# Shaping a minibinder against L-fuculose phosphate aldolase

Let's begin with a tryptophan. It sits in a helix near the N-terminus of our target, a bacterial L-fuculose phosphate aldolase, with arginines close by. Its indole ring offers a binder both a broad nonpolar face and a hydrogen-bond donor.

Here is the target: MNWREERALRRALVAAGQRLWRQGFVAHTDGNVSVRLDADWVLITPSGANKGTLHPHQLLRVALADGHWDGVGKPSVETPMHLAIYRRYPQVRAIVHAHPPYATAFAAAGLALTEPAFPEMVVRFGTVPLVPYAPPGTEELAERVAEALQGHSAALLQNHGAITVAATLEDACGLMEALEWTAKVLWLARALGGARPLPADEAVRLRQLARKGP

And here is the 92-residue starting minibinder: MKKLIAQINEDVTVKLDEEEVKFLAKELKERYIEEGAELLETYGASASTRKAIIVFLLQQIKENPNIAPDEAADKYVEASRKSKGGIQFTEE

Computed backbone of the complex, before any changes:
């Protein structure tokens, strides 16, 4: 990867942070976003920084093999989770972790997204598993999230937030937005008696069309 | 004579004296204005790191006056990826 390609990825990560911040998916210094640079390196957002006001030089290179890193500052506390995913799924090249309010509300309530309520939901996600709570920043959480993402592009993290993975940063960001839209509409449907699932044969057909995760 | 020292990684240390810096800086400004500014924006997290980047680029010009700006920048980025303890700049 030449320096201009890395520069472009750094600018894309800055833009992704701005995108999450403007939509209210992260507060204070919450959230973390990463991209794979190559076979050996990941580029990740720093800990302790607002994700909506990042500069390209604040992003940190982290070695996939052992987690050592270069740059000024510290990588996200949740770096172990990102590395565990990249190690397990070579096709994943971007990860977004955020706290979108409606998706996080489902996570806090202990609810996965398993009912096939919308064609787009089923095609994009199939289902969205709920990962049991583990302390943020730990290897325990990292292992649970990596396991849950087998065959999935998104997961809810119990009492914590949400994560999306994709081959591109644009797709990972778009999946996070689609996840939040889905959670919001499911929440709103409760005032009308709750979402009715699609017919079983249509759900089967859509699941066969569904995008497989890693 | 004052020396400017940039340690990019364990194996890459650049030392230039003030007169070398002054002589080479003209060439840097003329050839590297865009690439230098972009490299500093992208990687120059501190004043110390920015100075180390500049001294590194001056060394590339010294070693090969015809080096392409993108090639010098790529060499910096490759060397910086091997840094274990961060980029260091000192004056002696």
């Amino acid at each position: 990867m030449n320096w201009r390609e890395e520069r472009a990825l750094r600018r894309a990560l800055v833009a992704a942070g701005q995108r999450l911040w403007r939509q209210g998916f992260v507060a204070h210094t919450d959230g973390n976003v990463s991209v794979r640079l190559d076979a050996d390196w990941v580029l990740i957002t720093p800990s302790g920084a607002n994700k909506g006001t990042l500069h390209p030089h604040q992003l940190l290179r982290v070695a996939l093999a052992d987690g050592h890193w270069d740059g000024v500052g510290k990588p996200s506390v949740e770096t172990p989770m990102h590395l565990a995913i990249y190690r397990r799924y070579p096709q994943v090249r971007a990860i977004v972790h955020a706290h979108p309010p409606y998706a996080t509300a489902f996570a806090a309530a202990g609810l996965a997204l398993t009912e096939p309520a919308f064609p787009e939901m089923v095609v994009r996600f199939g289902t969205v598993p709920l990962v049991p709570y583990a302390p943020p920043g730990t290897e325990e959480l990292a292992e649970r999230v990596a396991e849950a993402l087998q065959g999935h592009s998104a997961a809810l993290l119990q009492n914590h937030g949400a994560i999306t993975v994709a081959a591109t940063l644009e797709d990972a960001c778009g999946l996070m937005e689609a996840l939040e839209w889905t959670a919001k509409v499911l929440w709103l449907a409760r005032a009308l008696g709750g979402a009715r699932p699609l017919p079983a044969d249509e759900a089967v057909r859509l699941r066969q069309l569904a995008r497989k995760g890693p | 004579m004052k020396k400017l020292i940039a340690q990019i990684n364990e194996d890459v240390t650049v030392k230039l004296d003030e007169e070398e810096v002054k002589f080479l800086a003209k060439e840097l400004k003329e050839r590297y204005i865009e690439e230098g500014a972009e490299l500093l924006e992208t990687y120059g997290a501190s004043a110390s790191t920015r100075k180390a980047i500049i001294v590194f680029l001056l060394q590339q010009i010294k070693e090969n006056p015809n080096i392409a700006p993108d090639e010098a920048a790529d060499k910096y980025v490759e060397a910086s990826r091997k840094s274990k303890g961060g980029i260091q700049f000192t004056e002696e």

Every structure and binding effect you will meet is a computer prediction, with nothing measured.

That tryptophan is the target's Trp3. At the outset, the binder surrounds it with Glu35, Glu38 and Leu39 from helix 2, and Asp70, Ala73, Asp74 and Val77 from helix 4. Acidic binder residues also pair with the target's Arg4, Arg7 and Arg11. Each step makes substitutions in the best binder so far, the incumbent, and is judged against it.

## Y43T and D70N

Our first step, Y43T with D70N, is predicted to diminish binding sharply. In the incumbent, Tyr43 lies against the target's Glu6 and Arg10 and hydrogen-bonds to Glu6. The binder's Asp70 hydrogen-bonds to Trp3 and forms a salt bridge with Arg4. Threonine lacks the ring and asparagine lacks the charge, so either could be costly. The variant cannot be placed reliably, and we keep the starting design.

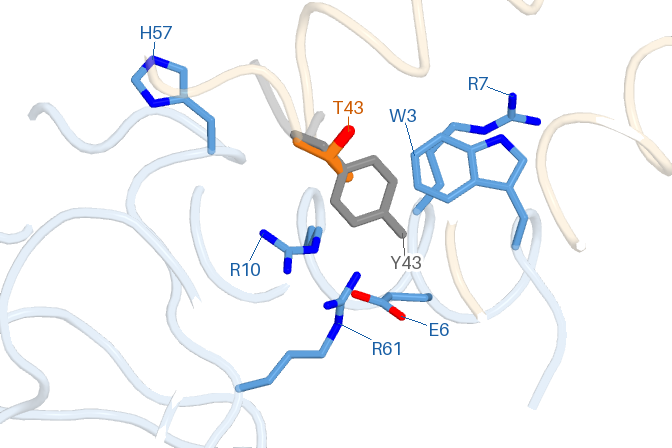
Y43T near the target's Trp3, Glu6, Arg7, Arg10, His57 and Arg61, with the old side chain gray, the new one orange and target residues blue. These views use one predicted model apiece and draw its polar contacts as dashes; a bond that most other predictions lack is treated as absent in the text.

## F23E

With F23E, predicted binding is essentially unchanged. Position 23 lies in the binder's helix 1, and neither phenylalanine nor glutamate makes lasting contact with the target, which probably explains the indifference. The incumbent stays.

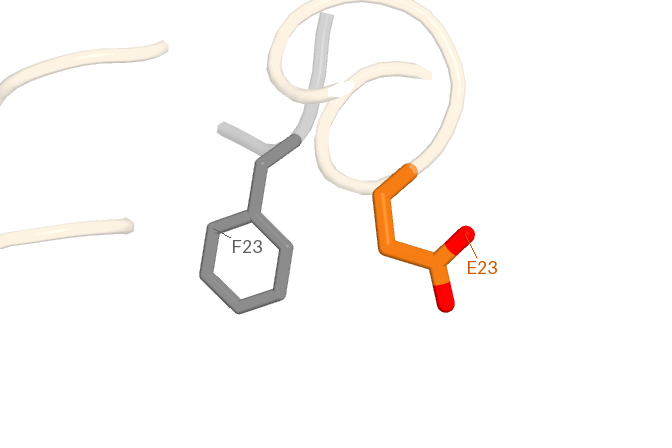
F23E, with no target residue near enough to be drawn.

## E35R and Y43F

Together, E35R and Y43F are predicted to boost binding. Phe43 gives up the hydrogen bond to the target's Glu6 but still rests against Glu6 and Arg10. Arg35 keeps touching Trp3, yet puts a positive charge beside Arg4, where glutamate made a salt bridge. The binder's Glu38 also loses its pairing with Arg4, while its Arg81 gains one with the target's Asp38.

These contacts do not readily explain the gain, and we cannot credit either substitution alone. Both enter the incumbent.

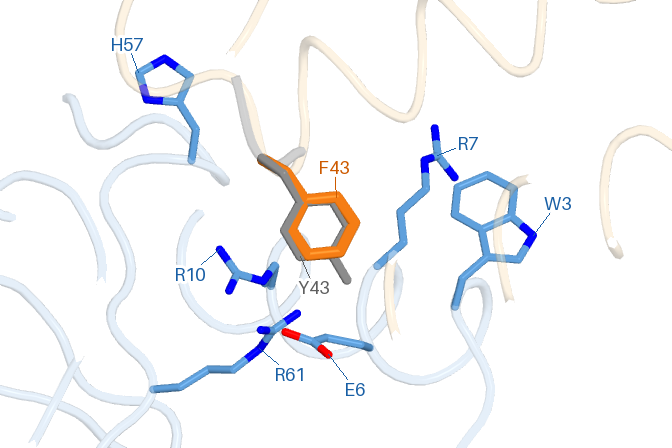
Y43F amid the target's Trp3, Glu6, Arg7, Arg10, His57 and Arg61.

## E38N and R81W

Next come E38N and R81W, a pair predicted to diminish binding. The binder's Glu38 touches Trp3 and forms a salt bridge with Arg7, which neutral asparagine cannot do. In helix 4, tryptophan replaces the arginine that pairs with the target's Asp38. Lost charge pairs or added bulk could be responsible, but there is no trustworthy pose to inspect. We keep neither.

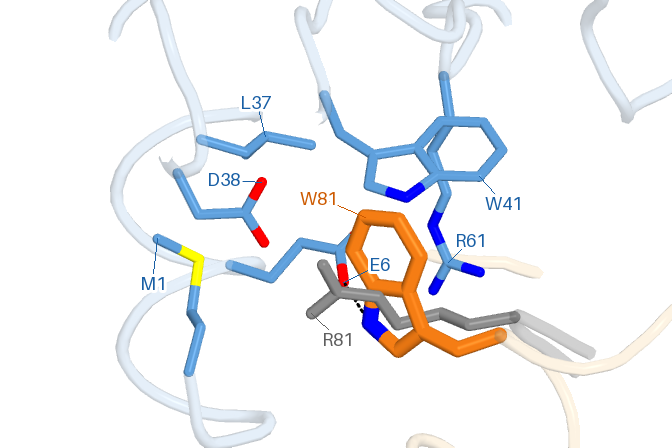
R81W beside the target's Met1, Glu6, Leu37, Asp38, Trp41 and Arg61.

## E41K and D70M

Combining E41K with D70M is predicted to diminish binding. The binder's Glu41 pairs with the target's Arg7 and Arg11, so lysine brings a like charge toward them. Methionine at 70 cannot reproduce aspartate's salt bridge to Arg4. Both make the binder less acidic opposite a basic surface, a plausible cause, although the variant's placement is uncertain. The incumbent stands.

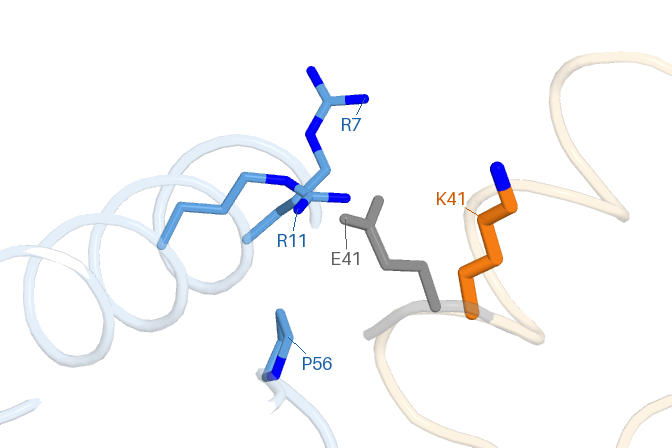
E41K with the target's Arg7, Arg11 and Pro56.

## R35S

On its own, R35S is predicted to boost binding. Arg35 leans on the target's Trp3 but holds its charge close to Arg4. Serine only grazes Trp3 and carries no charge. The binder's Glu38 recovers its salt bridge to Arg4, and Asp74 regains contact with the target's Asn2. Relief of repulsion seems to outweigh the lost packing, and Ser35 is carried forward.

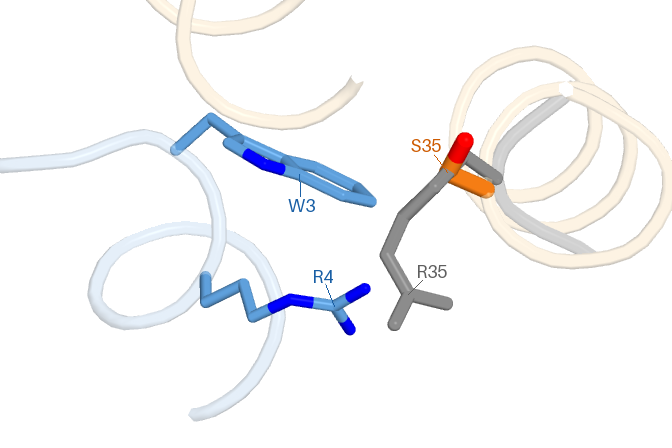
R35S next to the target's Trp3 and Arg4.

## A73M

For A73M, the prediction shows no real change in binding. Alanine at this helix 4 position already touches the target's Trp3, and methionine does the same. There appears to be room for a longer side chain, but no clear reward for it. Ala73 stays.

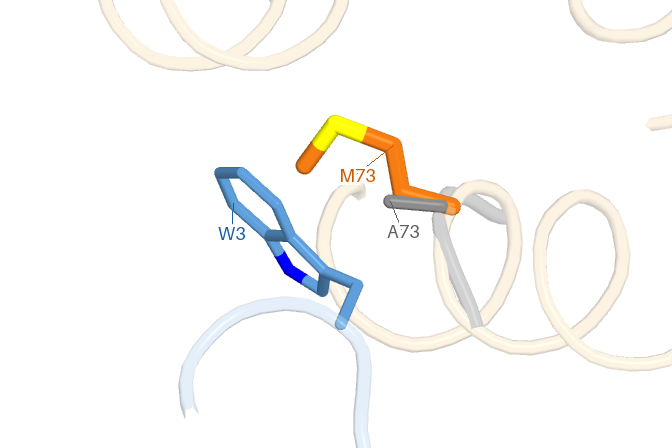
A73M against the target's Trp3.

## L39F and A73M

Now pair L39F with A73M, and the step is predicted to boost binding. Both positions contact the target's Trp3 before and after, from different helices, and the binder's Phe43 now reaches Trp3 too. A snugger nonpolar pocket around the indole is a reasonable inference. Since A73M alone made no difference, Phe39 is the likely driver, though it may need methionine beside it. We adopt both.

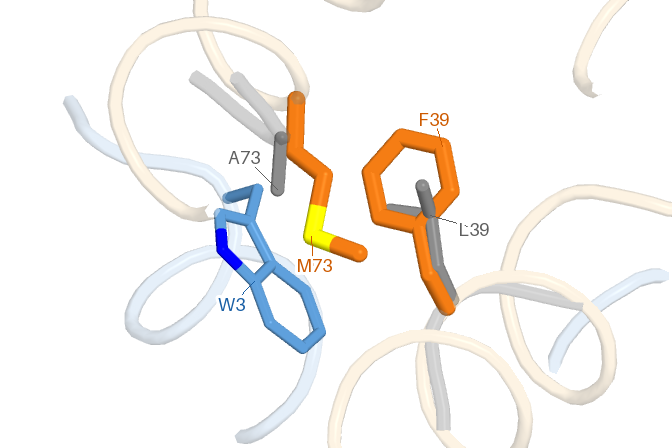
L39F and A73M around the target's Trp3.

## S46E and D70T

A steep drop in predicted binding follows S46E with D70T. Ser46, in a binder loop, only brushes the target's Val72, and glutamate adds size and charge there. Threonine at 70 is uncharged and cannot replace the salt bridge to Arg4. No dependable pose emerges, so the blame remains undivided and the incumbent unchanged.

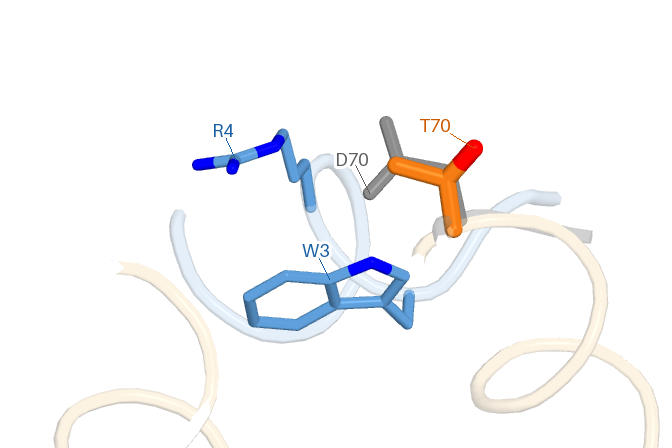
D70T near the target's Trp3 and Arg4.

## G44Y and D70N

G44Y with D70N is predicted to diminish binding greatly. The binder's Gly44 sits in a loop, just within reach of the target's His57, where tyrosine might crowd the interface or strain the backbone. Asparagine again removes the charge facing Arg4. The model cannot settle on a placement, and both are discarded. Notice that position 70 keeps recurring in these losses, though always with a companion.

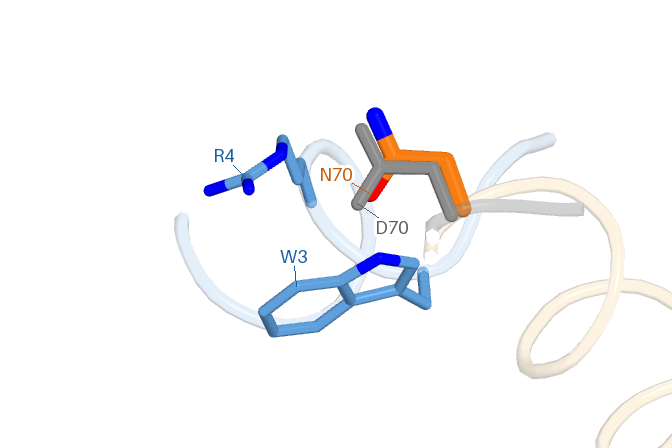
D70N by the target's Trp3 and Arg4, with the variant overlaid on the earlier design's pose.

## R81Y

The single substitution R81Y is predicted to boost binding. The binder's Arg81 forms salt bridges with the target's Glu6 and Asp38, but sits against the like-charged Arg61. Tyrosine hydrogen-bonds to Glu6 and Arg61, and nestles against Leu37, Trp41 and Arg61 on the target's strands.

This mixed patch seems to suit a neutral ring with a polar tip. Tryptophan fared differently here, but it is bulkier, lacks the hydroxyl and came with E38N. Tyr81 joins the incumbent.

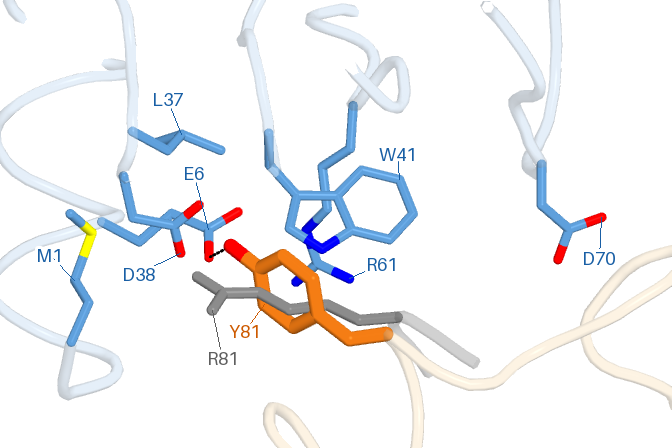
R81Y among the target's Met1, Glu6, Leu37, Asp38, Trp41, Arg61 and Asp70.

## E38D and M73L

Predicted binding holds about level with E38D and M73L. The binder's shorter Asp38 lets go of Trp3 and Arg4, pairing with Arg7 and Arg11, while its Glu41 also picks up Arg11. Leucine at 73 still touches Trp3. This looks like an even exchange, and we retain the incumbent.

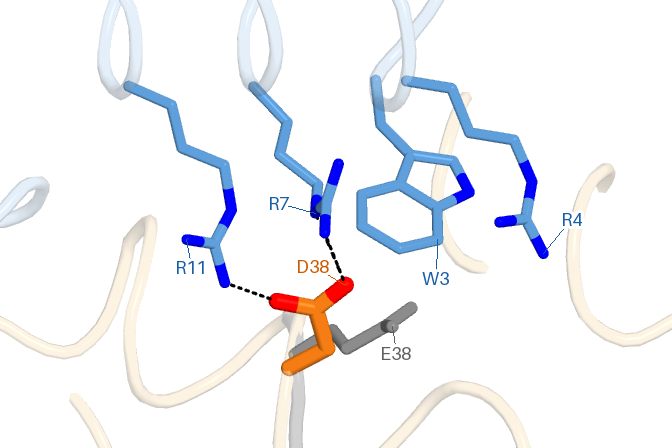
E38D with the target's Trp3, Arg4, Arg7 and Arg11.

## E38D

Taken alone, E38D also leaves predicted binding much as it was. Again the binder's carboxylate trades the target's Arg4 for Arg11 and keeps Arg7. With several arginines in reach, either acid can apparently find partners. Glu38 remains.

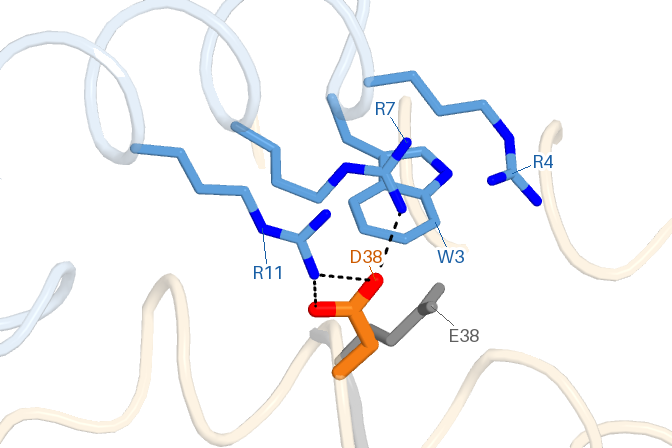
E38D alone, facing the target's Trp3, Arg4, Arg7 and Arg11.

## E41S

E41S is predicted to diminish binding. In the incumbent, the binder's Glu41 rests on the target's Pro56 and makes a backbone hydrogen bond with His57. Serine scarcely reaches either. The binder's Thr42 takes over the His57 bond but loses its bond to Arg10, and Glu38 shifts from Arg4 to Arg11. Glutamate's length, and perhaps its charge, seems to help seat helix 2, so we keep it.

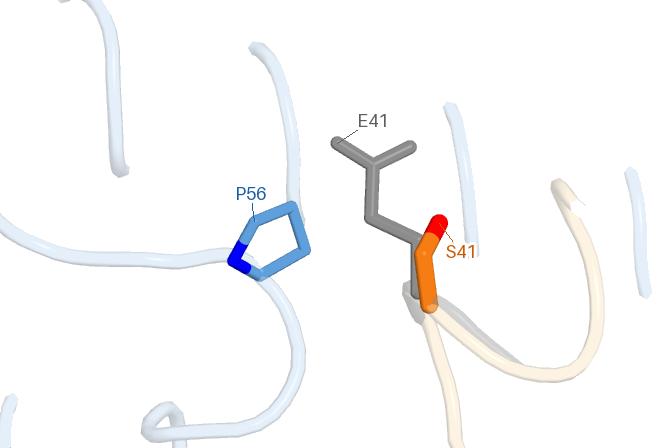
E41S beside the target's Pro56.

## A45S and D70L

Put A45S with D70L, and binding is predicted to diminish markedly. Serine keeps the binder loop's contact with the target's Val72. Leucine still touches Trp3, but the hydrogen bond to it and the salt bridge to Arg4 are gone. The binder's Ser35 and Glu38 also slip away from Trp3. The contacts point toward position 70, although this pair cannot prove it. The incumbent survives.

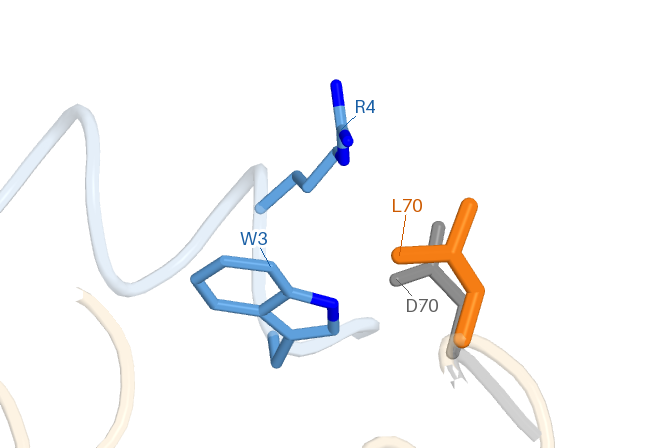
D70L at the target's Trp3 and Arg4.

## What this target wants

The best design carries E35S, L39F, Y43F, A73M and R81Y. It has a confidently modelled interface and is predicted to bind far better than the start.

Its sequence is: MKKLIAQINEDVTVKLDEEEVKFLAKELKERYIESGAEFLETFGASASTRKAIIVFLLQQIKENPNIAPDEAMDKYVEASYKSKGGIQFTEE

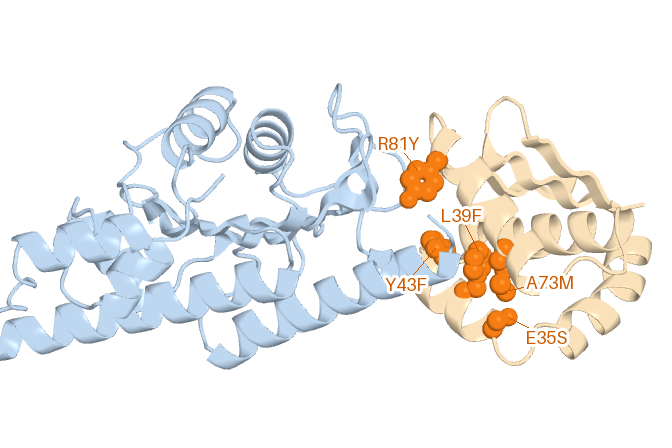
The whole final complex, with the target pale blue, the binder pale orange and side chains that differ from the start as orange spheres.

The predictions favor enclosing the target's Trp3 in nonpolar side chains: the binder's Phe39, Phe43, Val77 and Met73, where leucine also appears tolerated. The binder's Asp74 holds that tryptophan's backbone.

Opposite the target's arginines, they favor acids: aspartate at binder position 70, and either glutamate or aspartate at 38. Every variant lacking the binder's Asp70 is predicted to bind worse, though each carries another substitution. At the edges, they favor glutamate at 41 against the target's Pro56, and tyrosine at 81 against its Glu6, Leu37, Trp41 and Arg61.

What should you avoid? The predictions argue against stripping acids from this face, shortening position 41 to serine, and placing arginine beside the target's own arginines, where neutral Ser35 and Tyr81 each do better.